Mutations in an antibody Fv modelled against bacterial holo-[acyl-carrier-protein] synthase

The starting design was an antibody Fv that sat against a largely helical face of bacterial holo-[acyl-carrier-protein] synthase, mainly through its heavy chain. All structures and outcomes here were computed, and none was tested experimentally.

Target sequence: MTNIGIDLVKISRIQHAVERWGDRFLKRVFSSQEIDYCYQKKGRAIYASLAARFAAKEAFIKAVSEHVQEPVSWKDCEIGILEGGKPTLLVSECFRKQLFDANLQVSLSHDGDYAIALVFLNIQSHK

Starting design: VH: QVQLQQPGAELVKPGASVKLSCKASGYTFTQFIMHWVKQRPGHGLEWIGEIVPLLDIPNYNEKIQKKATLTADKSSSTAFMQLSSLTSEDSAVYYCARSENFDYPDVWGAGTTVTVSS VL: DILLTQSPAILSVSPGERVSFSCRASQSVSDDLHWYQQRTNGSPRLLIKYASESVSGIPSRFSGSGSGTDFTLSINSVESEDIANYYCQQSYSSVLTFGSGTKLEIK

In silico complex, binder last:
Amino acid sequence: MTNIGIDLVKISRIQHAVERWGDRFLKRVFSSQEIDYCYQKKGRAIYASLAARFAAKEAFIKAVSEHVQEPVSWKDCEIGILEGGKPTLLVSECFRKQLFDANLQVSLSHDGDYAIALVFLNIQSHK
Amino acid sequence: QVQLQQPGAELVKPGASVKLSCKASGYTFTQFIMHWVKQRPGHGLEWIGEIVPLLDIPNYNEKIQKKATLTADKSSSTAFMQLSSLTSEDSAVYYCARSENFDYPDVWGAGTTVTVSS
Amino acid sequence: DILLTQSPAILSVSPGERVSFSCRASQSVSDDLHWYQQRTNGSPRLLIKYASESVSGIPSRFSGSGSGTDFTLSINSVESEDIANYYCQQSYSSVLTFGSGTKLEIK
């Protein structure tokens, strides 16, 4: 079973939310590790990095929604960084169990005022 | 004038679902947060969760059984809460309330009284 | 969850008297505590934010004090329109919680 989620996010909307609500917004959507990673960058690159992760979380929700029993929240997946800087998906234990043996991959990109993420999901059937 | 319009009452059968609306007016819907609060007769106020309409981000009270799904329609300035698998314990008044930040609701709707028939 | 305990459950006073409402948190909530009034058949109305900050449109007879775990809402001269339930609410946690409430009655 193969499924794909994709999402496109305006970076300026993420920047607007951060400027308006600050840390309380960030902590509702992103893990401390995600926040720390993004804030190592400078200027607009901070918001591009946050927006790409938000898009990845939305893409993940789209990819898994028909295969899980509960609504997926933004903190149920986290974008981690592998050696060499490659992004990876870290999924909460609740949903990792429901997606048993799933192969999850993510790709991120941004250009201009947009960030995009694609999540690829390959599920082996379990009864 | 800032207003949150909620229907006054909903009568539903056990096991059914209901979708409650909260129409905002008098302010820019996407610049505020919408909260949902439950009040059972003889009980206090219970926070169900919040939604950030700008980004369509719901957050839920993790300490209670999940019955609610929060959504927002920016084009109609309307927040929604769908309650599923209703029982008599879900009979309550449900308020929407906006806030400028995540900390405190400052404007409240009149509430929708949901009655789950026994 | 942060538990907010309000005492007493009922306050009964005469018009013009000063009244105080107590709210105690199970752990420190700093100044992230807010007060609401709810009249019979009405929706909650914000009275005080961040323990002691005034809210536009609220009569000056309402005031708040405290920090940490112990908080007080005061009405310096009670009026008949103040008959209501009063609730405290914390926002220190990402899960908002409300106190059990105190009902104000006027003799």
């Amino acid at each position: 079973m193969t499924n794909i989620g994709i999402d496109l996010v305006k970076i300026s909307r993420i920047q607007h939310a951060v400027e308006r609500w600050g840390d309380r917004f960030l902590k509702r959507v992103f893990s401390s590790q995600e926040i720390d990673y993004c804030y190592q960058k400078k200027g607009r690159a901070i918001y591009a990095s946050l927006a790409a992760r938000f898009a990845a979380k939305e893409a993940f929700i789209k990819a898994v929604s028909e295969h899980v029993q509960e609504p997926v929240s933004w903190k149920d997946c986290e974008i981690g960084i592998l050696e060499g800087g490659k992004p990876t998906l870290l999924v909460s234990e609740c949903f990792r169990k429901q997606l048993f043996d799933a192969n999850l991959q993510v790709s991120l990109s941004h250009d201009g005022d947009y960030a995009i993420a694609l999540v690829f999901l390959n599920i082996q059937s379990h009864k | 004038q800032v207003q949150l319009q909620q229907p006054g009452a909903e009568l539903v059968k056990p096991g059914a679902s209901v979708k409650l609306s909260c129409k905002a007016s008098g302010y820019t819907f996407t610049q505020f947060i919408m909260h949902w609060v439950k009040q059972r007769p003889g009980h206090g106020l219970e926070w169900i969760g919040e939604i950030v309409p700008l980004l369509d981000i719901p957050n839920y009270n993790e300490k209670i059984q999940k019955k609610a799904t929060l959504t927002a329609d920016k084009s109609s300035s309307t927040a929604f809460m769908q309650l599923s698998s209703l029982t008599s314990e879900d009979s309550a008044v449900y308020y929407c309330a906006r806030s400028e930040n995540f900390d405190y609701p400052d404007v409240w709707g009149a509430g929708t009284t949901v009655t789950v028939s026994s | 969850d942060i538990l907010l305990t309000q005492s007493p459950a009922i306050l009964s006073v005469s018009p013009g008297e000063r009244v105080s409402f107590s709210c105690r948190a199970s752990q420190s909530v700093s100044d992230d505590l807010h007060w609401y009034q709810q009249r019979t058949n009405g929706s909650p109305r914000l009275l005080i934010k961040y323990a002691s900050e005034s809210v536009s449109g609220i009569p000056s007879r309402f005031s708040g004090s405290g920090s940490g775990t112990d908080f007080t809402l005061s009405i310096n001269s009670v009026e008949s329109e103040d008959i209501a339930n009063y609730y405290c609410q914390q926002s220190y946690s990402s899960v908002l919680t409300f106190g059990s409430g105190t009902k104000l009655e006027i003799k």

Binder residues carry the prefix VH or VL, and unprefixed residues belong to the target. Numbering runs sequentially along each chain and follows no antibody scheme.

In the starting model, VH I33, V52 and L54 gathered around the target's W21. In CDR-H2, VH L55 lay against R13, I14, F25 and F54, and VH I57 against F25, F54 and W74. From CDR-H3, VH F102 contacted W21, R24, F25 and R28. Salt bridges joined VH E50 to R28, and both VH D103 and VL D32 to R24. Each candidate was compared with its parent, the best design at that point, which was initially the starting design.

When VH D103Y was applied, predicted binding weakened greatly. The CDR-H3 aspartate had rested against R24 and formed a salt bridge with it. With tyrosine, the Fv could not be placed reliably on the target, so no new contacts could be read. Losing the charge, adding a bulky ring, or both may have been responsible. The parent was retained.

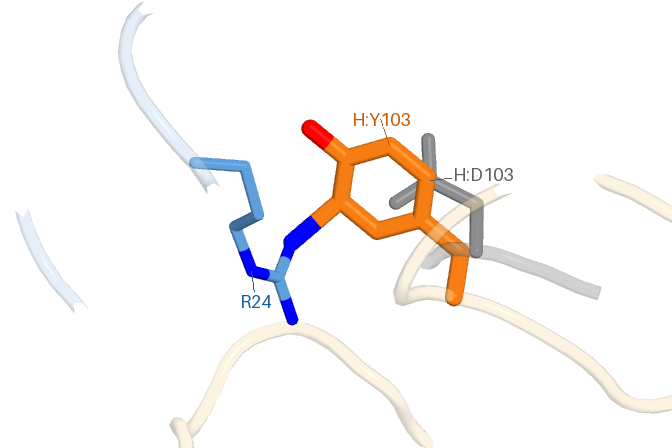
VH D103Y beside the target's R24, with the old side chain in gray, the new one in orange and target residues in blue. Only one of the repeated predictions is pictured each time, with dashes for its possible hydrogen bonds; the text goes by what most predictions agree on, which may be fewer bonds.

With VH P58R/VL S94L, the Fv was predicted to bind more tightly. In CDR-L3, VL S94 had only grazed R28, whereas leucine settled against it, plausibly using the nonpolar stretch of the arginine side chain. In CDR-H2, VH P58 had just reached W74, and the arginine made only marginal contact with E58 and W74. The contacts pointed toward the leucine, but this candidate could not separate the two mutations. Both were carried forward.

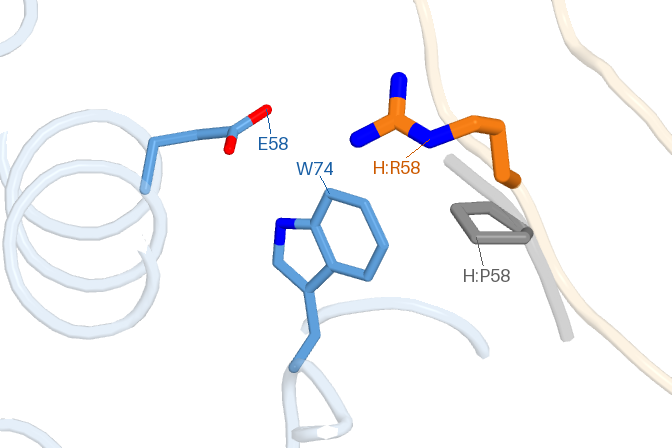
VH P58R with the target's E58 and W74.

The computed verdict on VH F32Y was essentially unchanged binding. Either ring at this CDR-H1 position only brushed R20 and W21, and the added hydroxyl found no target partner. The mutation was not kept.

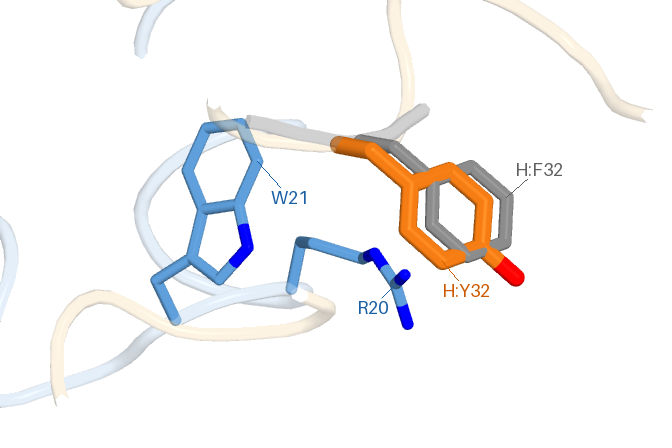
VH F32Y with the target's R20 and W21.

For VH Q31E, the binding prediction was favorable. The CDR-H1 glutamine had offered only a backbone hydrogen bond to R20. Glutamate preserved it, added a salt bridge to R20 and a hydrogen bond to H16, and lay against both residues. Because the two side chains are nearly the same size, the gain probably came from placing a negative charge beside this basic part of the helix. This candidate became the parent.

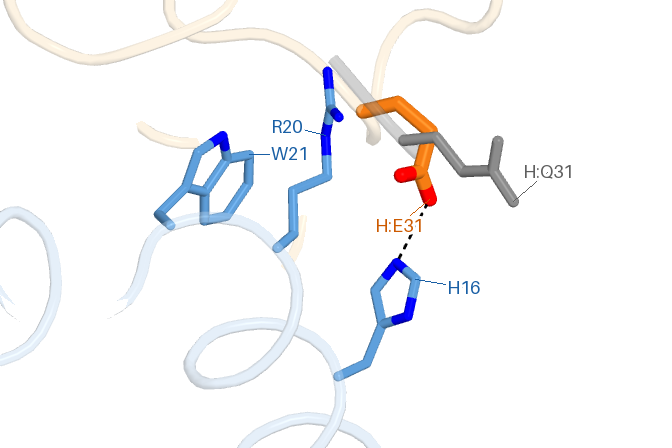
VH Q31E with the target's H16, R20 and W21.

In the model, VH F102G/VL Y92P hindered binding severely. Glycine gave up the ring's contacts with W21, R24, F25 and R28, leaving a backbone hydrogen bond to R24, and VH E31 no longer lay against R20. VL position 92 had no consistent target contact as either residue. Loss of the ring was the likelier cause, although proline could also have distorted CDR-L3. Neither mutation was kept.

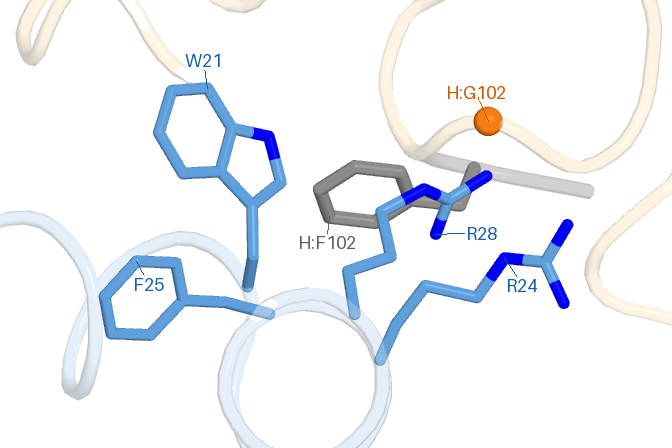
VH F102G with the target's W21, R24, F25 and R28.

When VH N101D was introduced, predicted binding stayed about the same. Both side chains at this CDR-H3 position merely skimmed W21, and the new charge formed no salt bridge with the target. Packing of VH E31 against R20 and of VH E50 against R28 lapsed without evident cost. The parent stood.

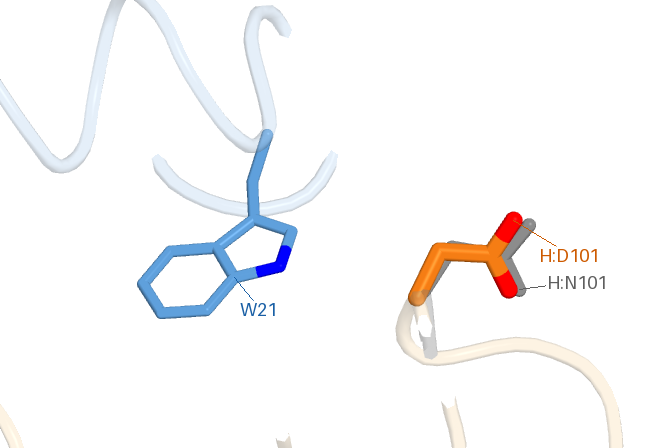
VH N101D with the target's W21.

The VH L55Y candidate was expected to bind more loosely. Leucine had reached the hydrophobic I14, F25 and F54. Tyrosine left them to lie along R13, A17 and W21, with a hydrogen bond to the R13 backbone. VH E31 also lost its contacts with H16 and its packing against R20. The larger, polar-tipped ring apparently did not fit where leucine had, and it was not adopted.

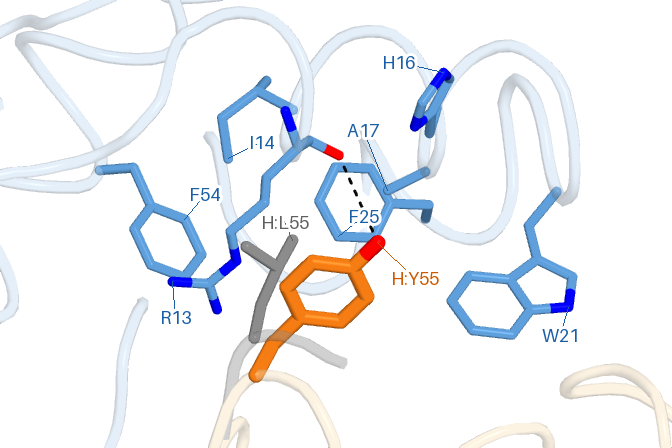
VH L55Y with the target's R13, I14, H16, A17, W21, F25 and F54.

The modelled verdict on VL L94R was little change in binding. Arginine lay against R28 as leucine had and added a backbone hydrogen bond to it. The position seemed to accept a side chain large enough to reach R28, even one of like charge. Leucine was retained.

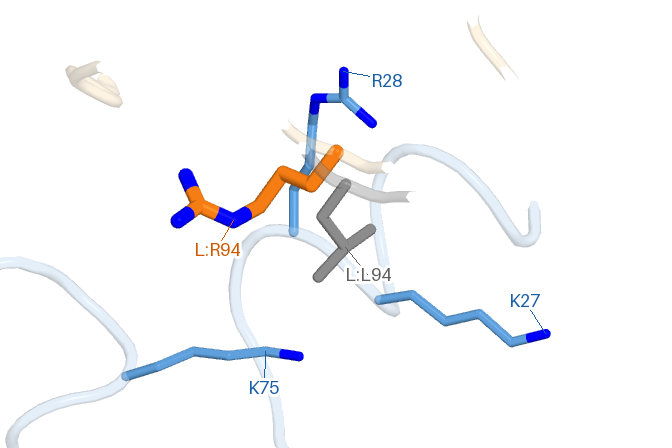
VL L94R with the target's K27, R28 and K75.

For VH E31V, the binding prediction was unfavorable. Valine still touched R20 and kept the backbone hydrogen bond, but the salt bridge and the contacts with H16 disappeared, as did the contact between VH L54 and H16. Together with the glutamine comparison, this suggested that an acidic group mattered more here than simple packing. Glutamate stayed.

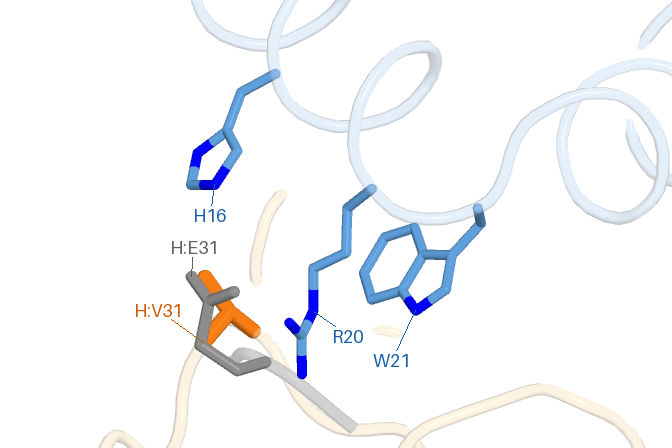
VH E31V with the target's H16, R20 and W21.

Reverting with VH R58P was about neutral for computed binding. In the current parent the arginine formed a salt bridge with the target's E58, which proline exchanged for packing against W74. This implied that VL S94L had supplied most of the earlier joint gain. The parent, with arginine, was kept.

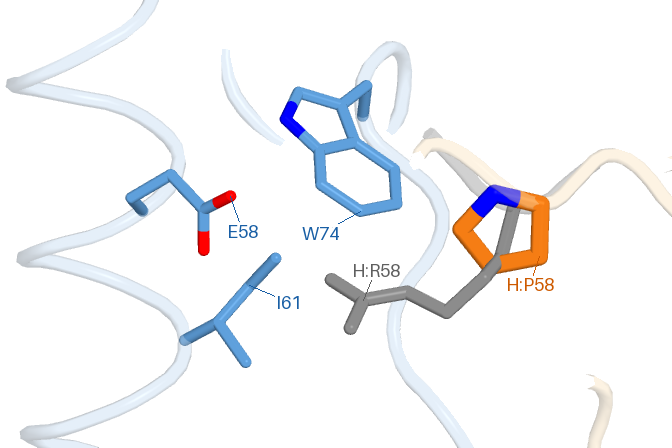
VH R58P with the target's E58, I61 and W74.

When VH E31D/R58Y was applied, predicted binding held roughly steady. The shorter aspartate kept the hydrogen bond to H16 and the backbone bond to R20, but lost the salt bridge and the packing against both. Tyrosine gave up the bridge to E58, lay against W74 and made a backbone hydrogen bond with it. Both mutations may have been tolerated, or one may have offset the other. Neither was carried forward.

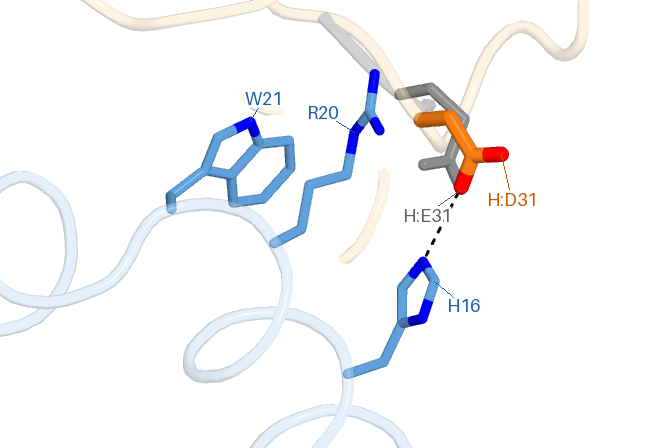
VH E31D with the target's H16, R20 and W21.

With VH I57F, the Fv was predicted to hold the target more tightly. Isoleucine had contacted F25, F54 and W74. Phenylalanine kept F54 and W74 and reached R28 and V29 in place of F25, while VH E50 ceased to pack against R28. The larger ring probably filled this aromatic-lined patch more completely. This candidate became the parent.

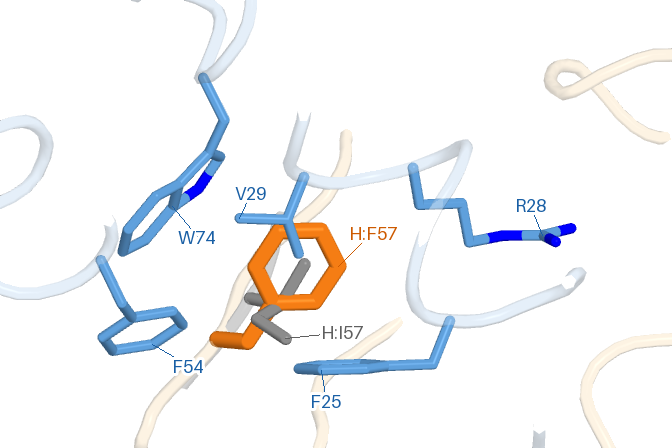
VH I57F with the target's F25, R28, V29, F54 and W74.

The computed verdict on VH F32L/F102A was sharply reduced binding. No dependable binding arrangement emerged, so the new side chains could not be assessed. VH F32 had been peripheral, whereas VH F102 had engaged W21, R24, F25 and R28. A second large loss on removing that ring pointed to position 102, though it was never mutated alone and VH F32 may have supported its own loop. The parent was retained.

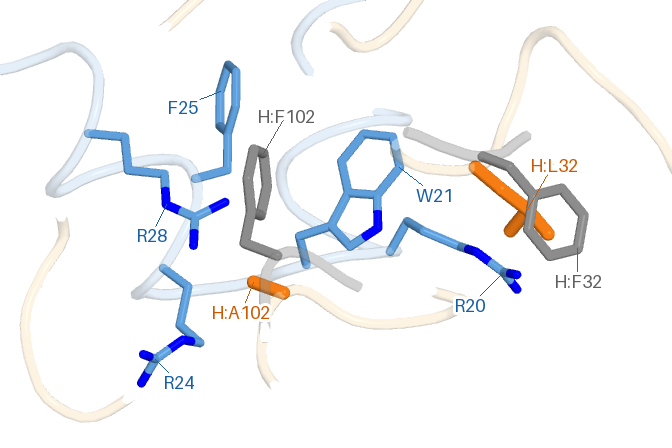
VH F102A and VH F32L with the target's R20, W21, R24, F25 and R28.

For VH L54E, the binding prediction was neutral. In the parent, this CDR-H2 leucine lay along R13, H16 and A17. Glutamate contacted only R13 but formed a salt bridge with it, while VH E31 lost its hold on H16 and its packing against R20. The new ion pair may have balanced these losses. The mutation was not kept.

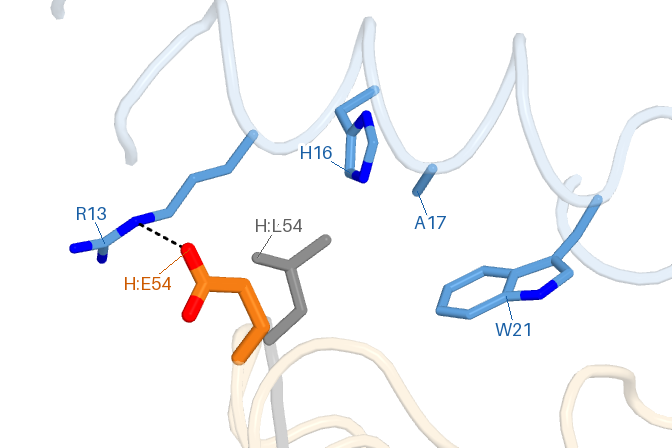
VH L54E with the target's R13, H16, A17 and W21.

In the model, VH R58L hindered binding. Leucine kept the backbone hydrogen bond to W74 now present in the parent but lost the salt bridge to E58. Elsewhere, VH E31 lost its packing against R20, while VH F57 gained contact with F25 and VH E100 a salt bridge to R20. Proline and tyrosine had also lacked the E58 bridge without a net penalty, but both lay against W74 and were tried before VH I57F. Position 58 may need one interaction or the other, although the contacts did not settle this. Arginine stayed.

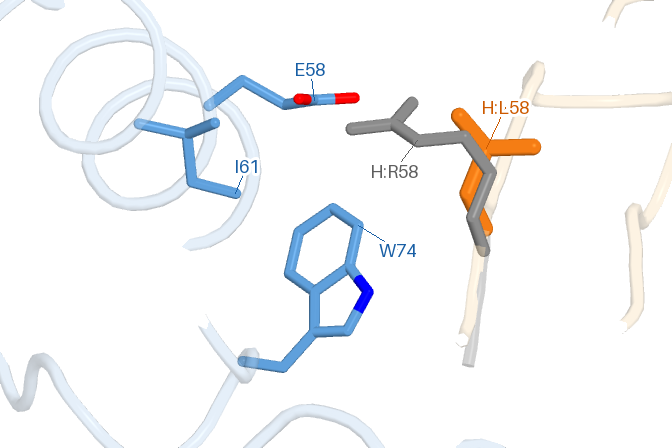
VH R58L with the target's E58, I61 and W74.

The best design overall carried VH Q31E/I57F/P58R and VL S94L. Its interface was modelled with confidence, and it was predicted to bind far better than the starting design.

Final design: VH: QVQLQQPGAELVKPGASVKLSCKASGYTFTEFIMHWVKQRPGHGLEWIGEIVPLLDFRNYNEKIQKKATLTADKSSSTAFMQLSSLTSEDSAVYYCARSENFDYPDVWGAGTTVTVSS VL: DILLTQSPAILSVSPGERVSFSCRASQSVSDDLHWYQQRTNGSPRLLIKYASESVSGIPSRFSGSGSGTDFTLSINSVESEDIANYYCQQSYSLVLTFGSGTKLEIK

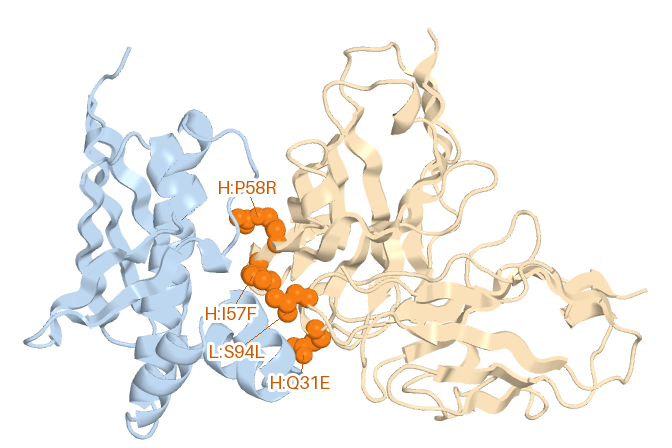
The whole final complex, with the target in pale blue, the binder in pale orange and side chains that differ from the start as orange spheres.

For this target, the predictions favored a hydrophobic center bordered by acidic side chains. The center called for phenylalanine at VH 57 against V29, F54 and W74, leucine at VH 55 against I14, F25 and F54, and probably a large ring at VH 102 among W21, R24, F25 and R28. At the border, the models favored glutamate at VH 31 for H16 and R20, aspartate at VH 103 for R24, and a side chain at VL 94 able to reach R28, such as leucine or arginine. VH E50 and VL D32 supplied further salt bridges but were never varied. Extra acids at VH 54 and VH 101 brought no predicted gain, and VH 58 was best left as arginine, though proline did as well in an earlier parent. The changes to avoid, on these predictions, were tyrosine at VH 55 or VH 103, valine at VH 31, leucine at VH 58 and, most likely, a small residue at VH 102.